# Reading the interface of a minibinder against a Rieske protein

The target is the Rieske (2Fe-2S) protein of a Gemmatimonadota bacterium.

Target sequence: MSRSECESHLTRREFLATSHVLVASVASACATASVYRIGTTNGRILINPTDYPELGQSGGMIQLRVNGVADPLILIRREGAYQAFSAICTHLRCFVRPSNHFLLCPCHGSMFDLEGNAVRGPAEQPLARYETKMSAKGIEIHIR

Starting minibinder: QNPFEFFFPGDPEENRRSLQQVIREYEEKIKKEKPGSKKRRKLEEIYRELQEMYRQYFEEAQQ

Predicted complex (target, then binder):
């Protein structure tokens, strides 16, 4: 079974000729989930997963800044289903950062698993969840 | 548009120390596991991700 979902392999010379993003290391390109701005319609967010390449595979995730909603959201695809969470840490409301295996609140080191459950304090409550539904039009995230 | 908008607020030095503490905790978790075990490999992946976050947010501007 391949474990290469976030690995990149570049030769030293080809790295300089092919990409001038000037990152400190190629591995860092896999640590940040993309951020998208999106609106709501009647308290719902409609996501067509084919419009978001990160959602094409299990374990893929995106971050959402939703017009009119203060909380940033994280949408994760797992096993053909989708889960949506507030990115607001349940300790003191810093923003969590997703990674391949966890979500980290940098303010005091709280950690959450990819189901939004607190796994390292000081946060003790799970991330707020939003109801999601699959329909013929895609994924609906219900804000209210 | 701001890729770091999600990582903060708070005192930068407190944030640095907190992430350093998490990293040290994972170093100790790894030492307790048998070399080559699945659990150890999972912890090592998390450890590398934590180190990368630390580098991105607290070390890149120091070079």
């Amino acid at each position: 079974m391949s474990r290469s979902e976030c690995e990149s392999h570049l030769t030293r010379r080809e790295f300089l000729a092919t990409s001038h993003v000037l990152v400190a290391s190629v591995a860092s390109a896999c640590a940040t989930a993309s951020v998208y701005r999106i609106g709501t319609t009647n308290g719902r967010i409609l996501i067509n997963p084919t419009d978001y390449p990160e959602l094409g595979q299990s374990g893929g995730m995106i971050q959402l800044r939703v017009n009119g909603v203060a909380d940033p959201l994280i949408l994760i695809r797992r096993e053909g289903a989708y889960q949506a969470f507030s990115a607001i840490c349940t300790h003191l409301r810093c923003f969590v950062r997703p990674s391949n295996h966890f979500l980290l609140c940098p303010c005091h080191g709280s950690m959450f698993d990819l189901e939004g459950n607190a796994v390292r304090g000081p946060a003790e409550q799970p991330l707020a969840r939003y109801e999601t539904k699959m329909s013929a039009k895609g994924i609906e995230i219900h804000i209210r | 548009q701001n890729p770091f908008e999600f990582f903060f607020p708070g005192d930068p030095e407190e944030n640095r120390r907190s992430l350093q503490q998490v990293i040290r905790e994972y170093e100790e978790k790894i030492k307790k596991e048998k070399p080559g075990s699945k659990k150890r490999r999972k912890l090592e992946e998390i450890y590398r991700e934590l180190q990368e976050m630390y580098r991105q947010y607290f070390e890149e501007a120091q070079q």

All structures and effects on binding described here are computed by a model, and none is measured.

## The N-terminal loop and helix 2

The first candidate combines p.Glu5Asp and p.Pro9Gln in the binder's N-terminal loop, and is expected to enhance affinity. Pro9 lies against target Cys94 and Cys107, whereas Gln9 meets target Phe95. Neither acid at position 5 has a lasting partner at this stage. The binder also repositions, and its Ile46 leaves target His101. Replacing a rigid proline may let the loop settle better, but the effects of the two mutations cannot be separated. Both are kept, and this candidate becomes the reference, the best design so far, on which the next is built and against which it is judged.

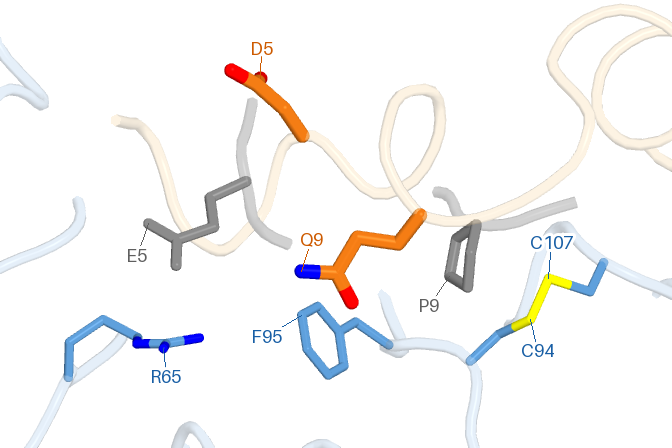
Mutations p.Glu5Asp and p.Pro9Gln, with old side chains gray, new ones orange, and target Arg65, Cys94, Phe95 and Cys107 blue. Only one of the repeated predictions is pictured each time, with dashes for its possible hydrogen bonds; only those that persist from model to model count as bonds in the text.

In helix 2, p.Glu49Gln is expected to reduce affinity sharply. Glu49 hydrogen-bonds to target Ser99 and His101 and to the backbone of Asn100 and His101, while resting against Phe102. With glutamine, the model cannot place the binder reliably. The amide has nearly the same shape but no charge, and it trades an acceptor oxygen for a donor, so this target loop probably needs a carboxylate. Glu49 stays.

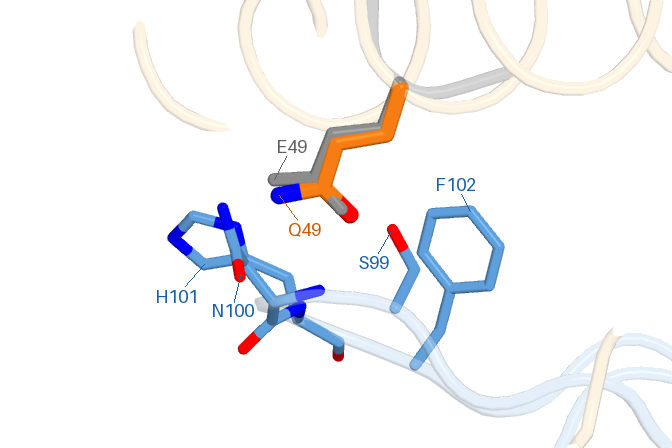
Mutation p.Glu49Gln overlaid on the reference pose, beside target Ser99, Asn100, His101 and Phe102.

Next along the helix, p.Leu50Lys brings a large expected reduction in affinity. Leu50 makes a hydrophobic contact with target Phe102, and the lysine candidate yields no trustworthy complex. A likely reason is the cost of stripping water from a charged group in a nonpolar site. The reference keeps its leucine.

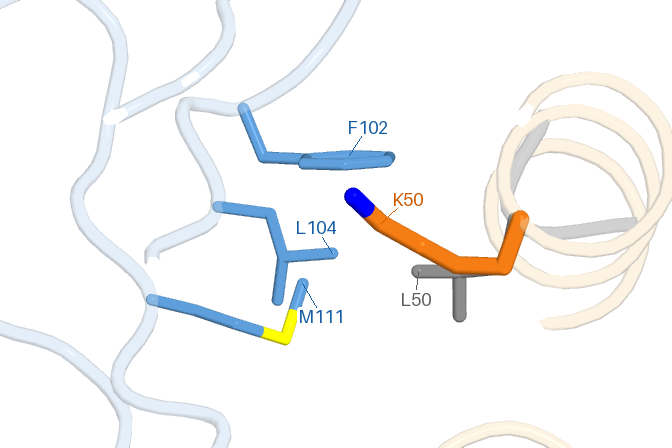
Mutation p.Leu50Lys overlaid on the reference pose, with target Phe102, Leu104 and Met111.

The loop mutation p.Phe6Gln is expected to leave affinity about unchanged. Phe6 rests on target Pro106, while Gln6 only grazes target Arg97. As the binder moves, its Asp5 gains a salt bridge to target Arg65 and its Phe4 loses target Val35. These gains and losses may cancel, and the mutation is not kept.

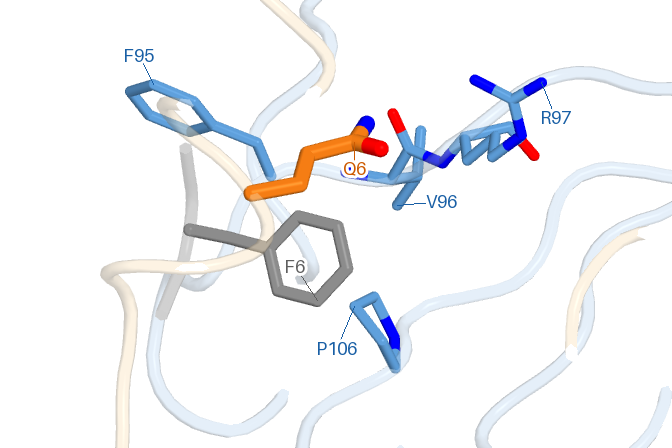
Mutation p.Phe6Gln near target Phe95, Val96, Arg97 and Pro106.

Reversing a charge with p.Glu49Lys is expected to reduce affinity greatly. Lysine cannot accept hydrogen bonds as glutamate can at target Ser99, Asn100 and His101, which may be why no dependable binding arrangement emerges. The reference stands.

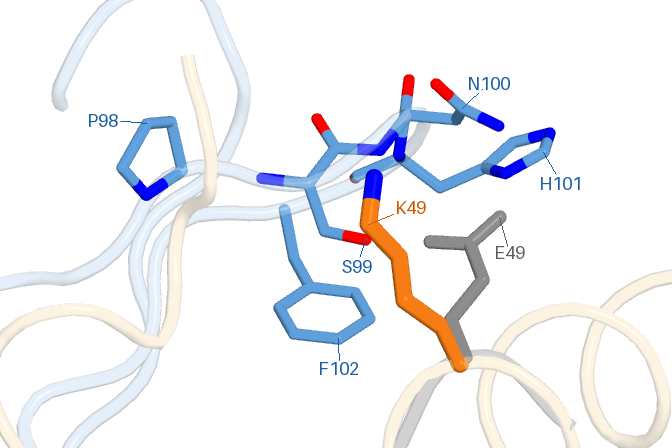
Mutation p.Glu49Lys superimposed on the reference pose, with target Pro98 through Phe102.

Farther along helix 2, p.Tyr57Lys causes a steep fall in expected affinity. Tyr57 hydrogen-bonds to target Arg97, but the lysine candidate's placement is too uncertain to assign contacts. Repulsion between lysine and the positive arginine is a plausible cause, and the mutation is dropped.

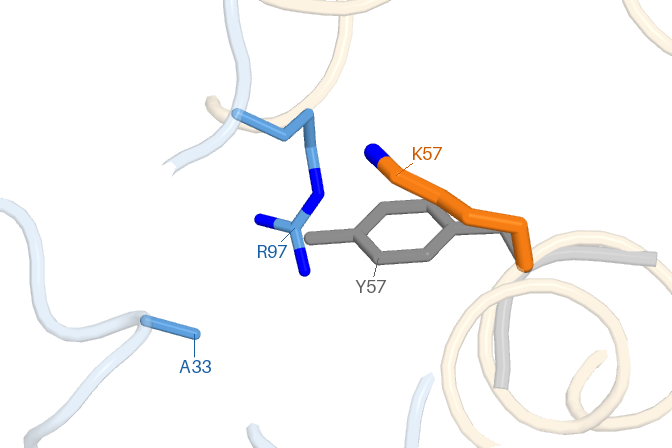
Mutation p.Tyr57Lys overlaid on the reference pose, near target Ala33 and Arg97.

At the same position, p.Tyr57Leu is expected to enhance affinity. Leucine replaces the hydrogen bond to target Arg97 with packing against that residue, while binder Phe4 loses target Val35. The hydrogen bond is therefore dispensable in the model. Arginine offers a hydrocarbon stem as well as a charged tip, and a neutral neighbor may suit it where a positive one does not. Leu57 joins the reference.

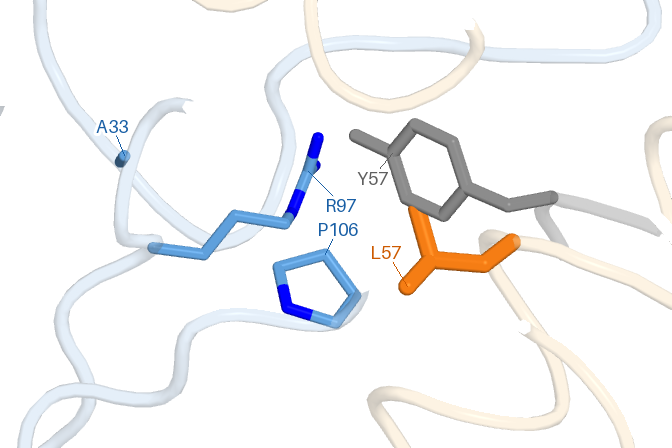
Mutation p.Tyr57Leu with target Ala33, Arg97 and Pro106.

One helical turn back, p.Met53Pro is expected to reduce affinity severely. Met53 fits against target Arg97, Phe102 and Leu104, and with proline the model finds no convincing complex. Proline lacks methionine's reach and also interrupts a helix's backbone hydrogen bonding, so lost packing, distortion or both could be responsible. Met53 is retained.

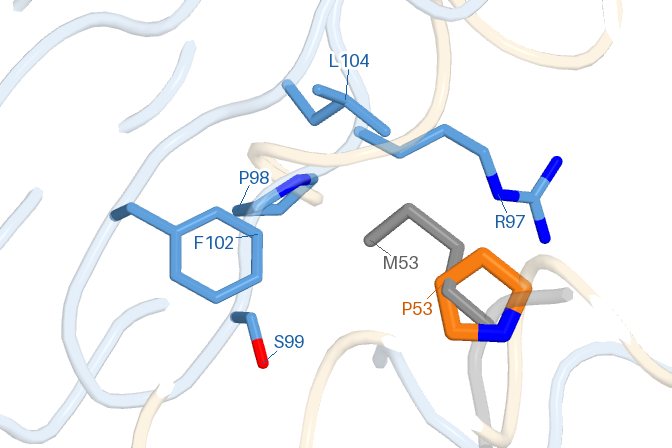
Mutation p.Met53Pro superimposed on the reference pose, with target residues including Arg97, Phe102 and Leu104.

Near the binder's N-terminus, p.Asn2Leu makes little difference to expected affinity. Asn2 only brushes target Val35, and Leu2 has no persistent partner, so the added hydrophobic surface seems to go unused. The reference is unchanged.

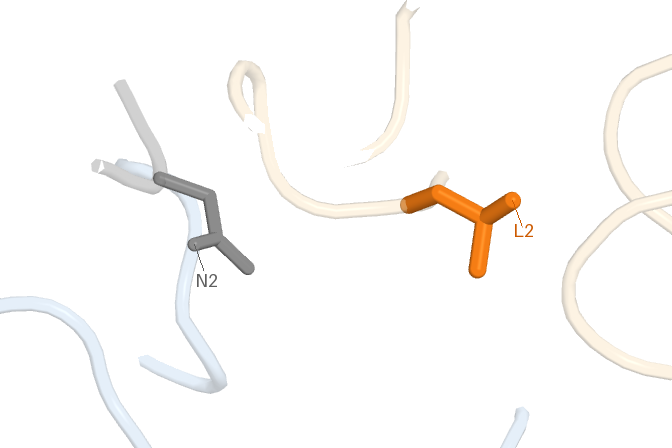
Mutation p.Asn2Leu, with the old binder overlaid on the new pose and no target residue near enough to draw.

With p.Lys42Leu, early in helix 2, affinity is expected to rise. Lys42 hardly reaches target His101, whereas Leu42 sits against it. Binder Gln56 also gains a hydrogen bond to target Arg97. A branched hydrocarbon probably covers the histidine ring better than a flexible, charged chain does. Leu42 is carried forward.

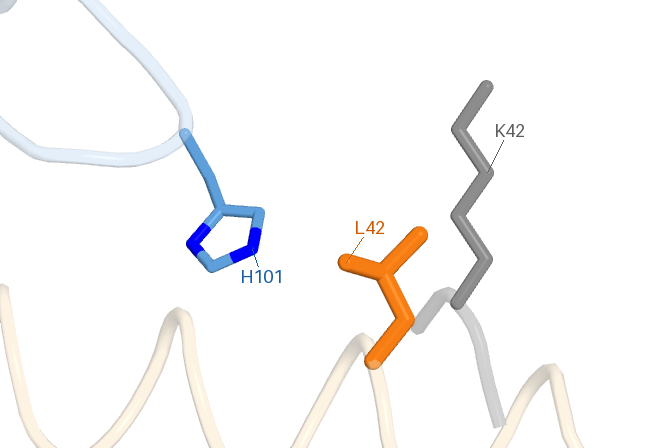
Mutation p.Lys42Leu beside target His101.

## The contact face of helix 1

The candidate carrying p.Val22Trp is expected to have much lower affinity. Val22 nestles against target Gly109 and Arg120, and the tryptophan version cannot be positioned with confidence. Glycine has no side chain and lets a helix approach closely, so there is probably no room here for an indole ring. Val22 stays.

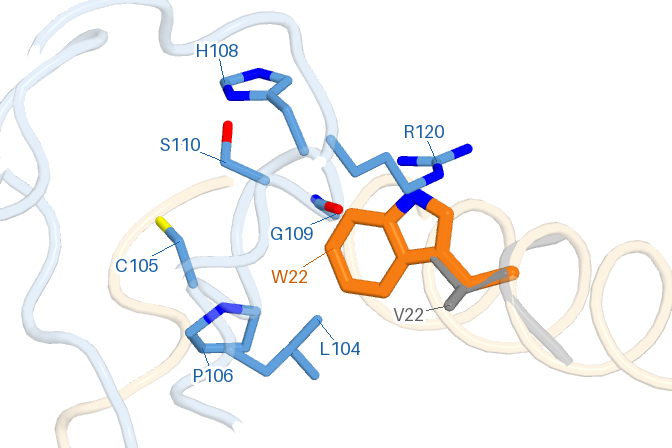
Mutation p.Val22Trp overlaid on the reference pose, with target residues including His108, Gly109 and Arg120.

Near the start of helix 1, p.Glu14Gln is expected to be roughly neutral for affinity. Glu14 lies against target His108 and hydrogen-bonds to it, while Gln14 only skims target Cys107 and His108. The binder moves, and its Gln56 loses the hydrogen bond to target Arg97. These bonds apparently contribute little, in contrast to those at position 49, where the same substitution is costly. The mutation is not adopted.

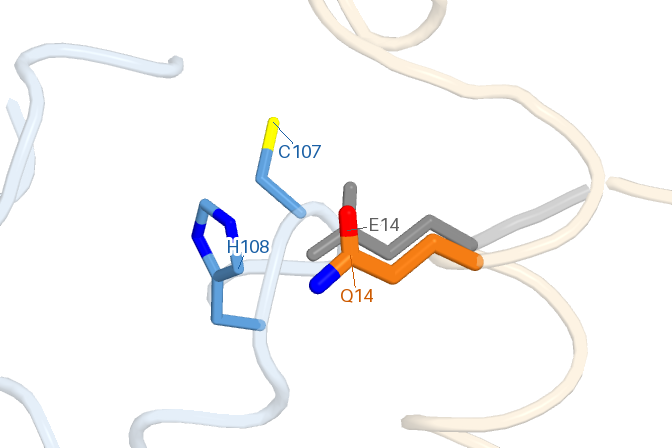
Mutation p.Glu14Gln beside target Cys107 and His108.

Shortening a side chain with p.Glu25Ala is expected to reduce affinity. Glu25 forms a salt bridge with target Arg120, which the small, uncharged alanine scarcely reaches. Loss of this charge pair is the simplest explanation, and the reference keeps Glu25.

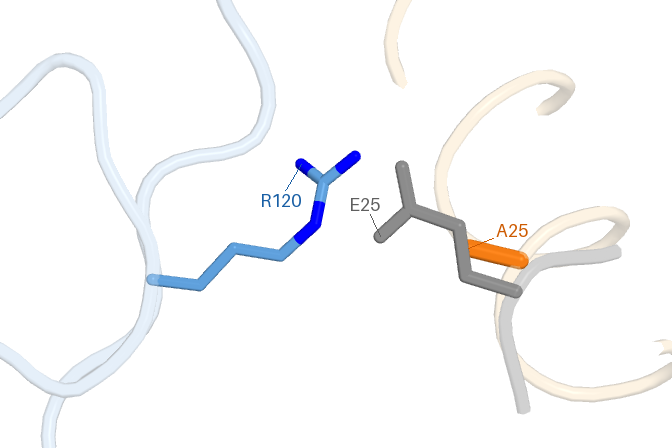
Mutation p.Glu25Ala opposite target Arg120.

In the middle of the helix, p.Leu19Thr is expected to enhance affinity. Leu19 leans on target Leu104, whereas the smaller, more polar threonine makes only glancing contact with target Leu104 and Pro106. The binder resettles, losing the contact of its Phe6 with target Phe95 and the hydrogen bond from its Gln56 to target Arg97. The contacts do not explain the gain. Thr19 enters the reference.

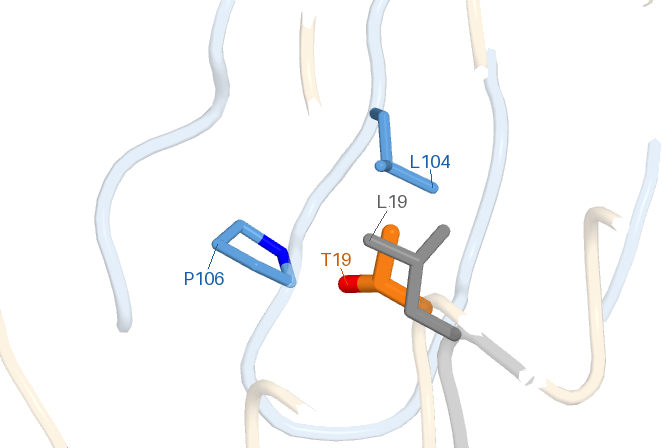
Mutation p.Leu19Thr with target Leu104 and Pro106.

## The glutamates of helix 2

Introducing an aromatic ring with p.Glu49Trp is expected to reduce affinity drastically. Glu49 still holds its hydrogen bonds to target Ser99, Asn100 and His101 in the reference, while the candidate has no reliable bound structure. Tryptophan presumably cannot reproduce that network, and its bulk may add crowding. It is discarded.

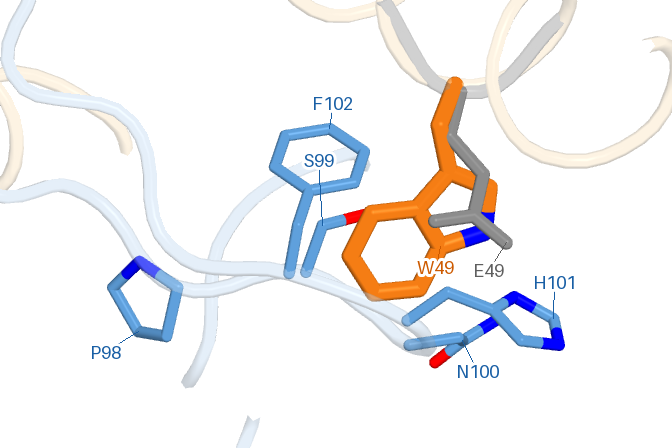
Mutation p.Glu49Trp superimposed on the reference pose, with target Pro98 through Phe102.

The mutation p.Glu49Lys, now made in the updated reference, again gives a large expected loss of affinity. With lysine replacing the glutamate that engages target Ser99 through Phe102, the binder's position is once more unresolved. Thr19, Leu42 and Leu57 do not compensate, so Glu49 remains.

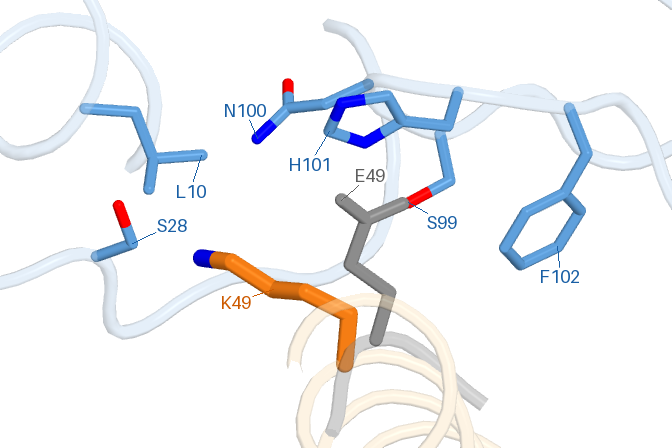
Mutation p.Glu49Lys overlaid on the reference pose, with target Leu10, Ser28 and Ser99 through Phe102.

For p.Glu52Trp, the expected result is a major reduction in affinity. Glu52 lies along target Ala29 and Cys30, but Trp52 finds no stable contact. The binder is displaced: its Phe7 leaves target Phe95, and its Met53 and Gln56 leave target Ala31. The large ring may be unable to fit against this stretch, disturbing even the distant binder loop. Glu52 is kept.

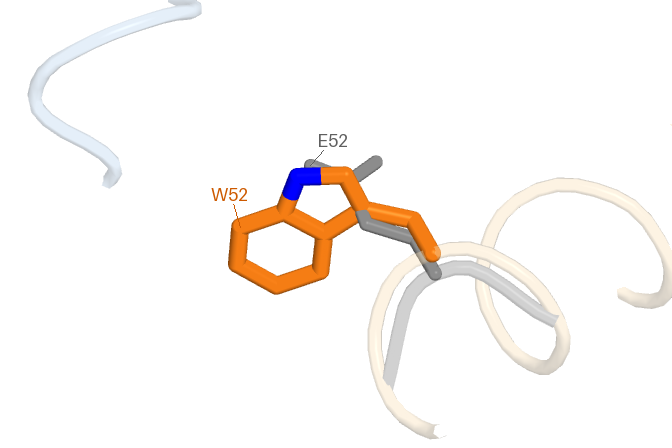
Mutation p.Glu52Trp, with the old binder overlaid on the new pose and no target residue within drawing range.

Under p.Glu45Val, affinity is expected to stay much the same. Glu45 both touches and hydrogen-bonds to target His101, and valine preserves only the packing. The binder adjusts, its Glu14 gaining a hydrogen bond to target His108 and its Met53 losing target Ala31. Packing may be enough at position 45, or the new bond may offset the losses. The reference stands.

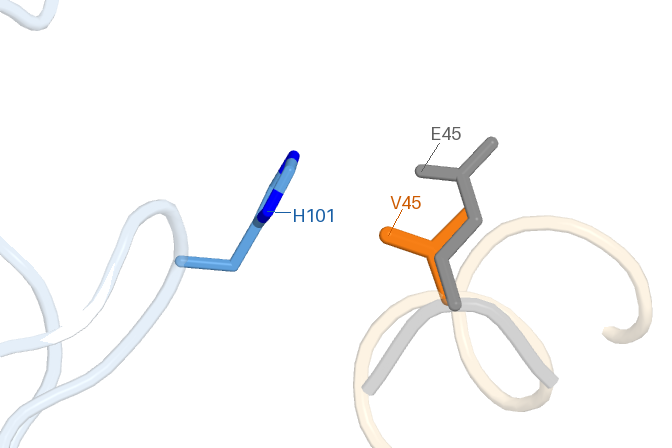
Mutation p.Glu45Val beside target His101.

## The interface as a whole

The best design carries p.Glu5Asp, p.Pro9Gln, p.Leu19Thr, p.Lys42Leu and p.Tyr57Leu. Together they are expected to enhance affinity greatly over the start, and the interface is predicted with confidence.

Final sequence: QNPFDFFFQGDPEENRRSTQQVIREYEEKIKKEKPGSKKRRLLEEIYRELQEMYRQLFEEAQQ

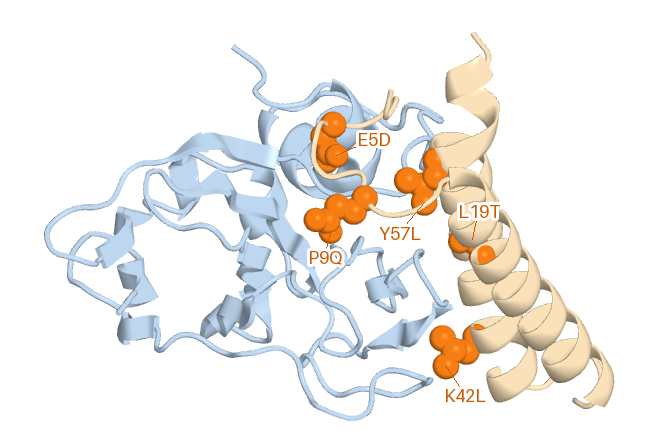
The final complex, with the target pale blue, the binder pale orange and side chains that differ from the start as orange spheres.

The predictions favor a binder that offers a carboxylate, Glu49, to the target loop from Ser99 to His101, and that covers target Phe102 with hydrophobic Ile46, Leu50 and Met53. They favor leucine at position 42, against target His101, and at position 57, which ends up against target Pro106. On helix 1, they favor compact Val22 over target Gly109, acidic Glu25 opposite target Arg120 and, for unclear reasons, threonine over leucine at position 19. Binder Asp5 and Gln9 are supported only as a pair. In the final complex, the former makes a salt bridge with target Arg97 and the latter hydrogen-bonds to the backbone of target Phe95.

Binder positions 2, 6, 14 and 45 each tolerate the substitution tried. The predictions argue against removing the acid at 25 or 49, placing lysine at 50 or 57, putting proline into the helix at 53, and introducing bulky tryptophan at 22 or 52.